Student: The target is the C-terminal domain-containing small nuclear ribonucleoprotein Prp3 from Protostomia, and the binder is a 78-residue minibinder.

Target sequence: MGVHVAVYRVKDLFECASAKFKVEANASQLHMTGTVALHRGCCVVVVEGGPKQHAKYKRLMLHRIKWEEDMVKDADGSDVPNSCSLVWEGTVQQRAFGDMKFKVFAIEKQARAHFQSHRVEQYWDLAYSGAVLSQAD

Starting design: SKSARQILIESLEIGADMLGKDYREVLRLLNKVKARGGNFSEKDINDLLEAIEKTKNMTPKYKKLLKKLFEDYRKEQQ

The predicted pose of the binder on its target:
Amino acid sequence: MGVHVAVYRVKDLFECASAKFKVEANASQLHMTGTVALHRGCCVVVVEGGPKQHAKYKRLMLHRIKWEEDMVKDADGSDVPNSCSLVWEGTVQQRAFGDMKFKVFAIEKQARAHFQSHRVEQYWDLAYSGAVLSQAD
Amino acid sequence: SKSARQILIESLEIGADMLGKDYREVLRLLNKVKARGGNFSEKDINDLLEAIEKTKNMTPKYKKLLKKLFEDYRKEQQ
């Protein structure tokens, strides 16, 4: 009873046309709602739907998309493999988003404000804190 | 970065998981193209676009996104 949500952190989803297609088309096909926030070094994909749809989407994001086959730029300009992590999943009472749309944020505060306007800023905070810690390692 | 051809092939392949039996004709046509070396002729593209349009339960947005990839392929071949 409720809506399943999954939050994924992707290192770079700006220059990956194949991955963008897979992210958006499969969310459409599974009738999932959500959002994609594009920020350099921390892209966030949120999907909302039922458990069967999430099982398929998780397989897409974590297994069928071979993120590491693409080299991308990290914060200091070095070439590193792309990556995707599931940073949170859970059940909520209401969907926060509509049809999945890609939004670009040059400034981190603006990306956070996007999630805050939907009352789900914790999704951004979880993904972004992991991105900062991953870079420090 | 991947070529428009590779992006198209990979994007067409992923539909098998999502669409099942309804995607059978698209996969059949794709496999024939791959068996011939993976270069799409204009006839191949038109046949695939027709099969995509006839695919039951594929959402209009999914179809639109696939058609964009075929457009990208055509441009790269010029």

How does the binder sit?

Tutor: All structures and outcomes here come from computation, with no measured affinities behind them. In the binder's first helix, Ile7 touches target Ser18, Ser11 meets target Phe21, Ile14 and Asp17 reach target Arg64, and Met18 and Leu19 lie against target Gln29. Binder loop residues Asn57 and Thr59 hydrogen-bond to that glutamine. In the fourth helix, Tyr62, Leu65, Leu66 and Leu69 gather around target Phe21, while Lys61 pairs with target Glu24.

Student: What should I expect from the first trial, changing binder tyrosine 62 to tryptophan?

Tutor: Expect much weaker binding. Tyrosine rests against target Phe21, Ala25 and Gln29, whereas tryptophan touches Ala25 and Asn26. Although new contacts appear elsewhere, binder Ser11 leaves target Phe21 and binder Thr59 loses its hydrogen bond to target Ser28. The larger ring probably fits poorly and disturbs its neighbours.

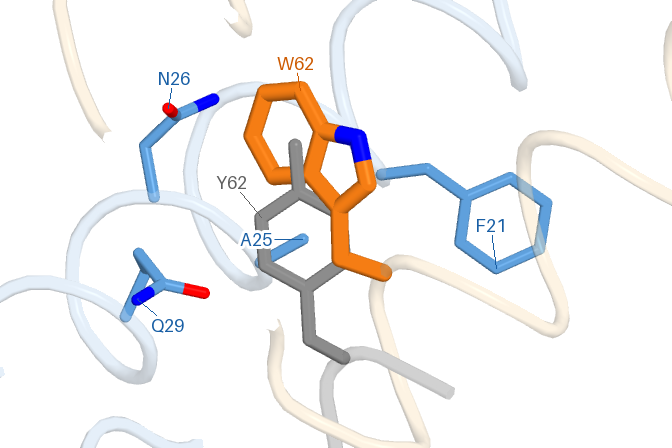
Tyrosine 62 to tryptophan, with the old side chain gray, the new one orange, and target Phe21, Ala25, Asn26 and Gln29 blue. These views use one predicted model apiece and draw its polar contacts as dashes; a bond that most other predictions lack is treated as absent in the text.

Student: Will the target be bound less tightly after tyrosine 62 to phenylalanine?

Tutor: Yes, less tightly, by prediction. The ring keeps the same partners without its hydroxyl, but binder Ile14 and Asp17 stop packing against target Arg64. The local contacts don't explain that change.

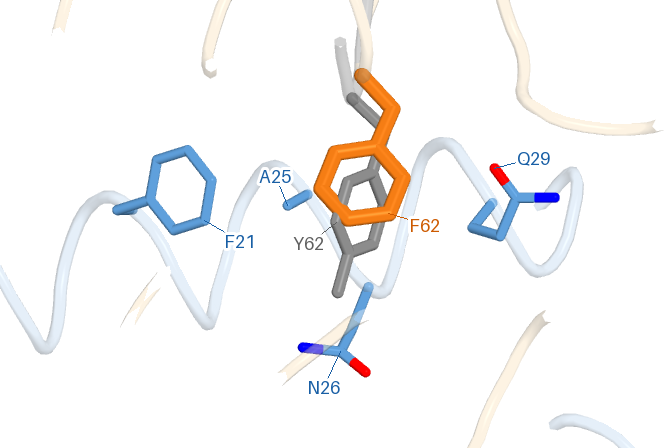
Tyrosine 62 to phenylalanine, with target Phe21, Ala25, Asn26 and Gln29.

Student: Suppose methionine 18 changes to leucine. What happens to binding?

Tutor: Predicted binding increases. Both residues touch target Asn26, Gln29 and Leu30, and binder Asp17 gains a salt bridge to target Arg59. Leucine may fill the same space with less flexibility to lose. It enters the parent sequence, the best design so far, on which the next trial builds.

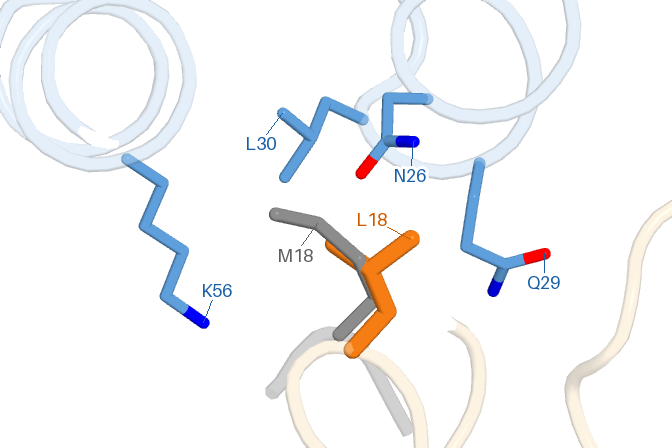
Methionine 18 to leucine, with target Asn26, Gln29, Leu30 and Lys56.

Student: What would you expect from leucine 69 to arginine?

Tutor: Expect weaker binding. Arginine still reaches target Phe21, but a charged group is probably a poorer neighbour for that ring than leucine's hydrocarbon.

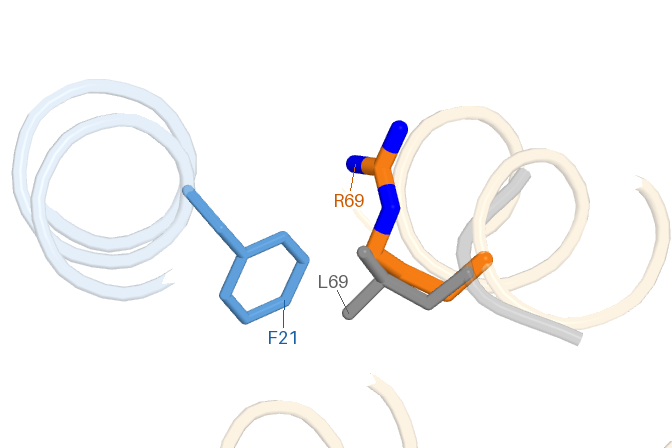
Leucine 69 to arginine, beside target Phe21.

Student: Is the target held less tightly after serine 11 to valine?

Tutor: Yes, the modelled hold is weaker. Either residue touches target Phe21, so the contacts offer no explanation. The spot may simply be tight for a branched side chain.

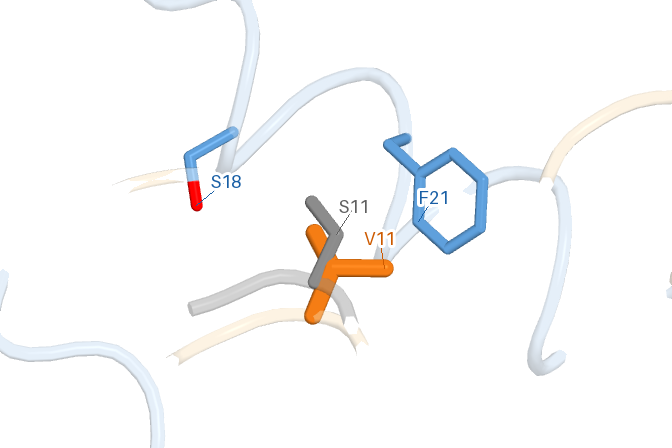
Serine 11 to valine, with target Ser18 and Phe21.

Student: And with isoleucine 14 to leucine, what happens?

Tutor: Predicted binding stays about level. In the current parent sequence, isoleucine lies against target Lys22 and Arg64. Leucine keeps only Lys22, while binder Lys61 picks up contact with target Asp99. Leucine is not carried forward.

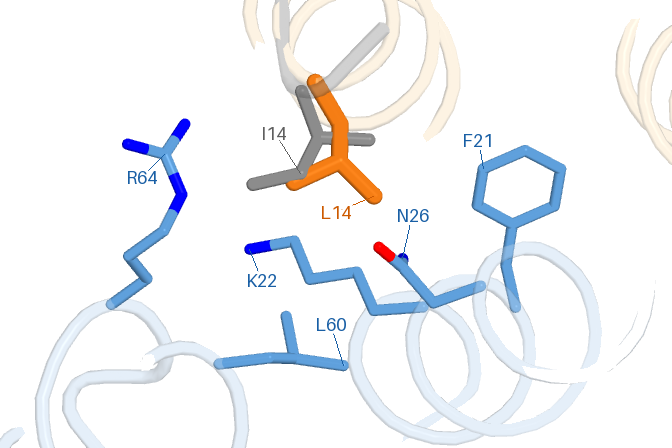
Isoleucine 14 to leucine, with target Phe21, Lys22, Asn26, Leu60 and Arg64.

Student: What should I expect from isoleucine 7 to methionine?

Tutor: Expect roughly unchanged binding. Both touch target Ser18, whose hydrogen bond passes from binder Glu10 to binder Ser11, perhaps an even exchange. The parent sequence keeps isoleucine.

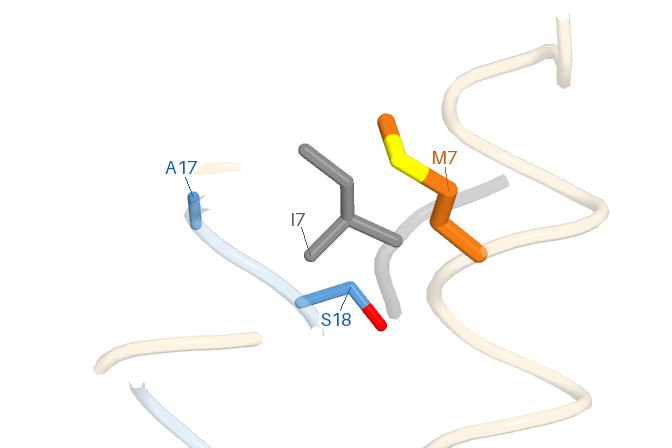
Isoleucine 7 to methionine, with target Ala17 and Ser18.

Student: Does leucine 69 to methionine loosen the hold?

Tutor: No, it is predicted to be about equally tight. Methionine preserves the contact with target Phe21, though binder Asp17 loses its salt bridge to target Arg59. Another nonpolar residue seems acceptable here, but leucine stays.

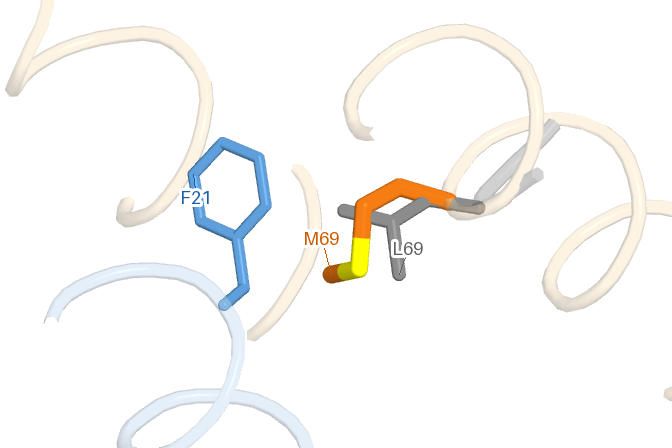
Leucine 69 to methionine, beside target Phe21.

Student: What happens to binding on changing isoleucine 14 to aspartate?

Tutor: Computed binding increases, and Asp14 joins the parent sequence. It still touches target Lys22, adds a hydrogen bond to target Asn26, and replaces plain packing against target Arg64 with a salt bridge. Binder Asp17 gives up its bridge to target Arg59, but a carboxylate apparently suits this polar, positively charged patch enough to compensate.

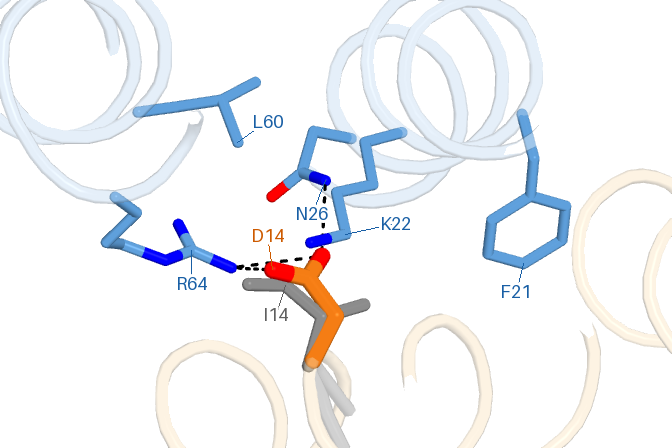
Isoleucine 14 to aspartate, with target Phe21, Lys22, Asn26, Leu60 and Arg64.

Student: What would you expect from leucine 65 to valine?

Tutor: Expect much weaker binding. Leucine spans target Phe21, Glu24 and Ala25, and the shorter valine misses Glu24. Binder Glu10 and Lys61 also lose their hydrogen bonds to target Ser18 and the target Met100 backbone, respectively, and binder Ser11 parts from Phe21. Leucine's reach probably helps seat both helices.

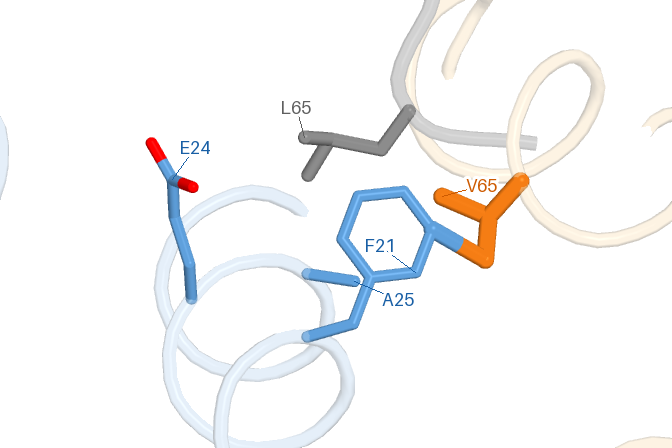
Leucine 65 to valine, with target Phe21, Glu24 and Ala25.

Student: With Asp14 now in the binder, does leucine 69 to methionine weaken binding?

Tutor: No, predicted binding is again about the same. Methionine takes over leucine's contact with target Phe21, with no changes elsewhere, and the substitution is not kept.

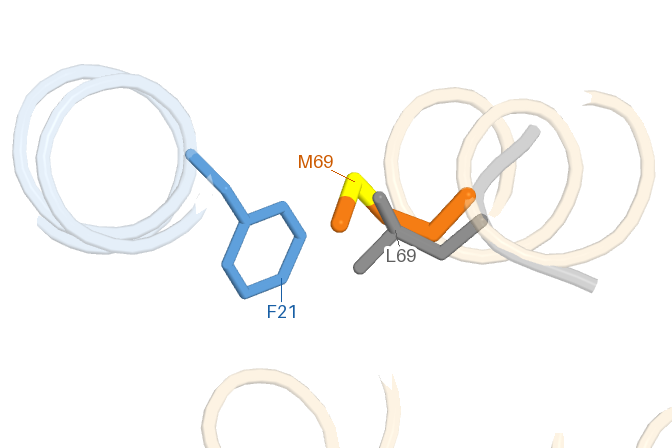
Leucine 69 to methionine, next to target Phe21.

Student: Suppose isoleucine 7 changes to valine. What follows?

Tutor: Modelled binding increases, so Val7 goes into the parent sequence. Both residues sit against target Ala17 and Ser18, leaving the gain unexplained by contacts. A slightly smaller side chain may settle more easily there.

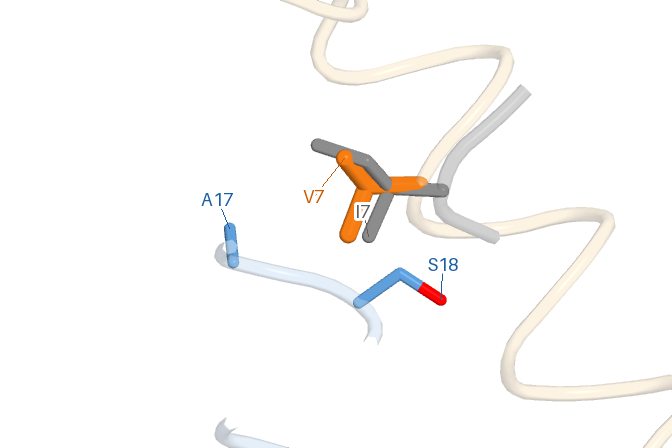
Isoleucine 7 to valine, with target Ala17 and Ser18.

Student: What should I expect from leucine 19 to asparagine?

Tutor: Expect weaker binding. Packing against target Gln29 gives way to a hydrogen bond with it. Polar groups must shed water to pair up, so the new bond may be worth less than leucine's covering surface.

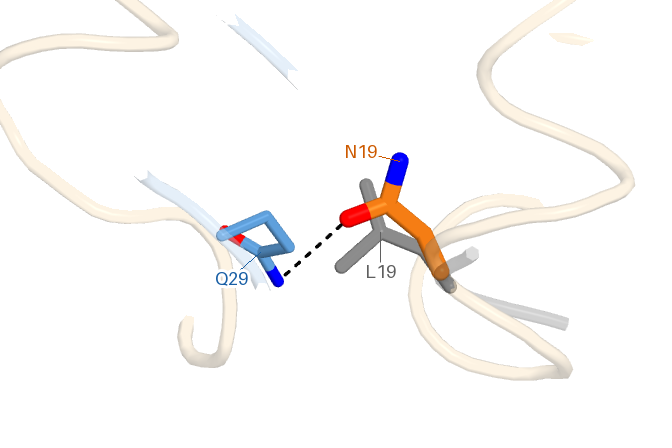
Leucine 19 to asparagine, beside target Gln29.

Student: Will the target be bound less tightly after aspartate 17 to lysine?

Tutor: No, about equally tightly in the prediction. The salt bridge to target Arg64 disappears, but lysine still leans on that residue. The bridge seems dispensable, perhaps because binder Asp14 also pairs with the arginine. The parent sequence retains Asp17.

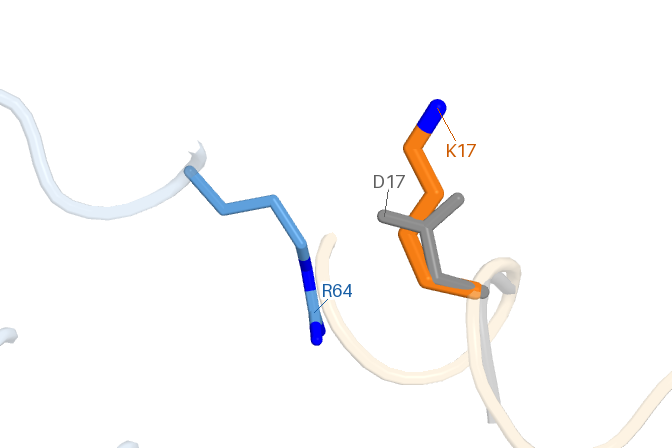
Aspartate 17 to lysine, beside target Arg64.

Student: What happens on changing aspartate 14 back to isoleucine?

Tutor: Predicted binding decreases. Isoleucine touches target Lys22, Leu60 and Arg64, but the hydrogen bond to Asn26 is gone, as are the salt bridge and backbone hydrogen bond to Arg64. This supports the idea that polar pairing matters at this position.

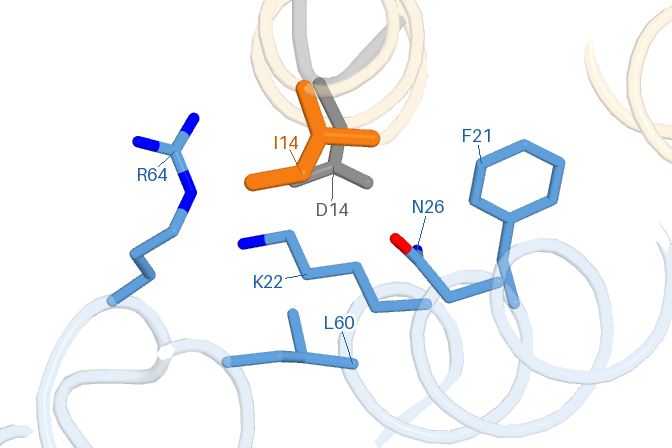
Aspartate 14 to isoleucine, with target Phe21, Lys22, Asn26, Leu60 and Arg64.

Student: What would you expect from threonine 59 to isoleucine?

Tutor: Expect much weaker binding. Threonine hydrogen-bonds to target Ser28 and lies against target Gln29, with a backbone hydrogen bond there too. The variant cannot be placed reliably on the target, so its contacts are unknown. Exchanging a hydroxyl for nonpolar bulk plausibly unsettles the loop.

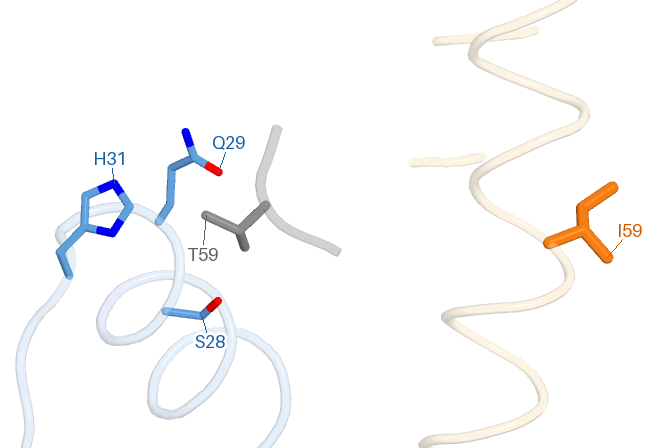
Threonine 59 to isoleucine, overlaid on the earlier design's pose, with target Ser28, Gln29 and His31.

Student: Is the hold looser after aspartate 14 to tyrosine?

Tutor: Yes, it is predicted to be far looser. Tyrosine touches target Lys22, Asn26, Leu60 and Arg64 and still hydrogen-bonds to Asn26, but lacks aspartate's salt bridge and backbone bond to Arg64. Since uncharged isoleucine costs less, the ring's bulk probably adds to the penalty.

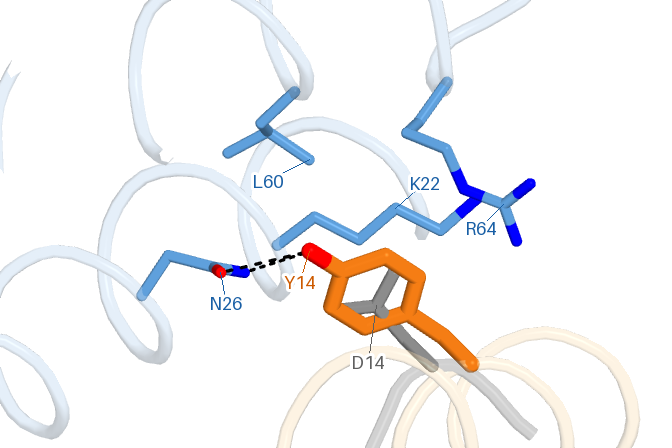
Aspartate 14 to tyrosine, with target Lys22, Asn26, Leu60 and Arg64.

Student: What does leucine 19 to serine do to binding?

Tutor: Computed binding falls sharply. Leucine covers target Gln29, whereas serine finds no lasting contact with the target, and the binder shifts position. Together with the asparagine trial, this suggests a need for nonpolar bulk here.

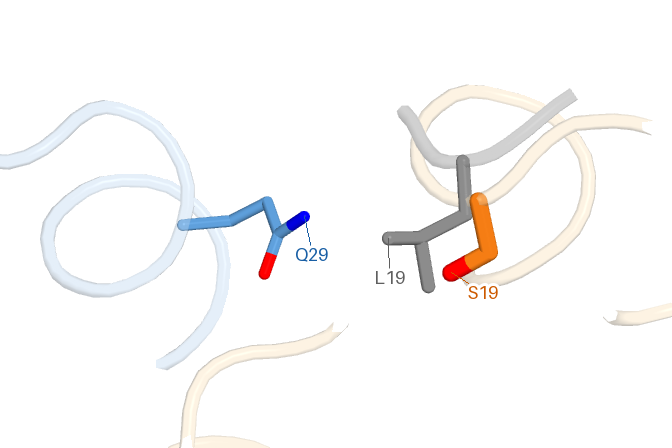
Leucine 19 to serine, beside target Gln29.

Student: What should I expect from valine 7 to lysine?

Tutor: Expect much weaker binding. Lysine keeps valine's contact with target Ala17 but loses Ser18, and the salt bridge between binder Lys61 and target Asp99 breaks. Methionine's length was tolerated earlier, so charge is the likelier problem.

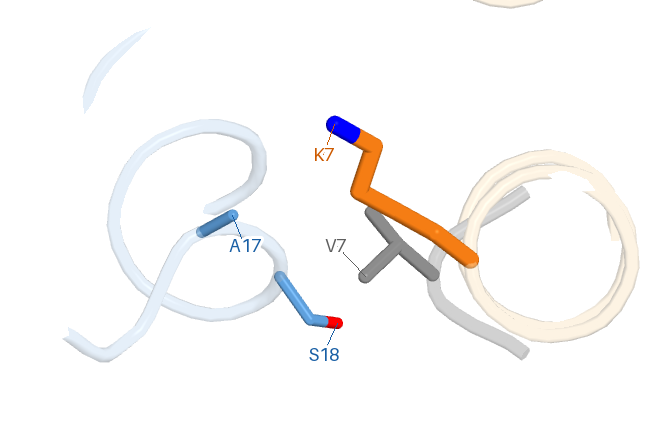
Valine 7 to lysine, with target Ala17 and Ser18.

Student: Which design comes out best overall?

Tutor: The one combining methionine 18 to leucine, isoleucine 14 to aspartate and isoleucine 7 to valine. It is predicted to bind far better than the start, with a confidently modelled interface.

Final design: SKSARQVLIESLEDGADLLGKDYREVLRLLNKVKARGGNFSEKDINDLLEAIEKTKNMTPKYKKLLKKLFEDYRKEQQ

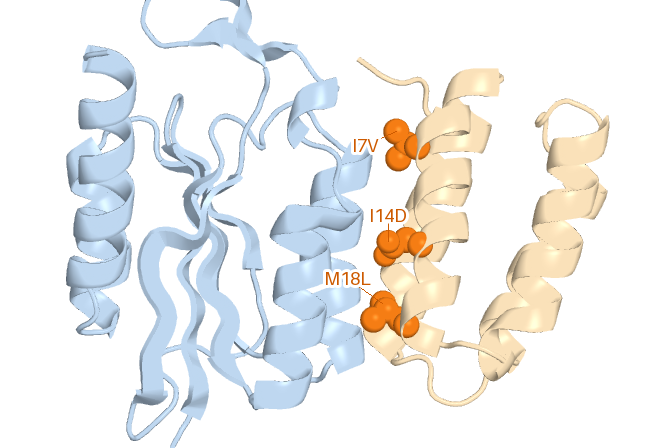
The whole final complex, with the target pale blue, the binder pale orange, and side chains that differ from the start as orange spheres.

Student: So what does this target want from a binder?

Tutor: Around target Phe21 and Ala25, the predictions favor closely fitted packing: tyrosine at binder position 62, leucine at 65, a small serine at 11, and leucine or methionine at 69. Around target Gln29, they favor leucines at binder positions 18 and 19 and a hydrogen-bonding threonine at 59. Aspartate is preferred at 14, facing target Asn26 and Arg64, and compact valine at 7, while 17 tolerates a charge reversal. Binder Glu10, Asn57, Lys61 and Leu66 also make contacts, but no substitution tests them.

The predictions argue against positive charge at binder positions 7 and 69, bulkier rings at 14 and 62, a shorter side chain at 65, small polar residues at 19, and isoleucine at 59.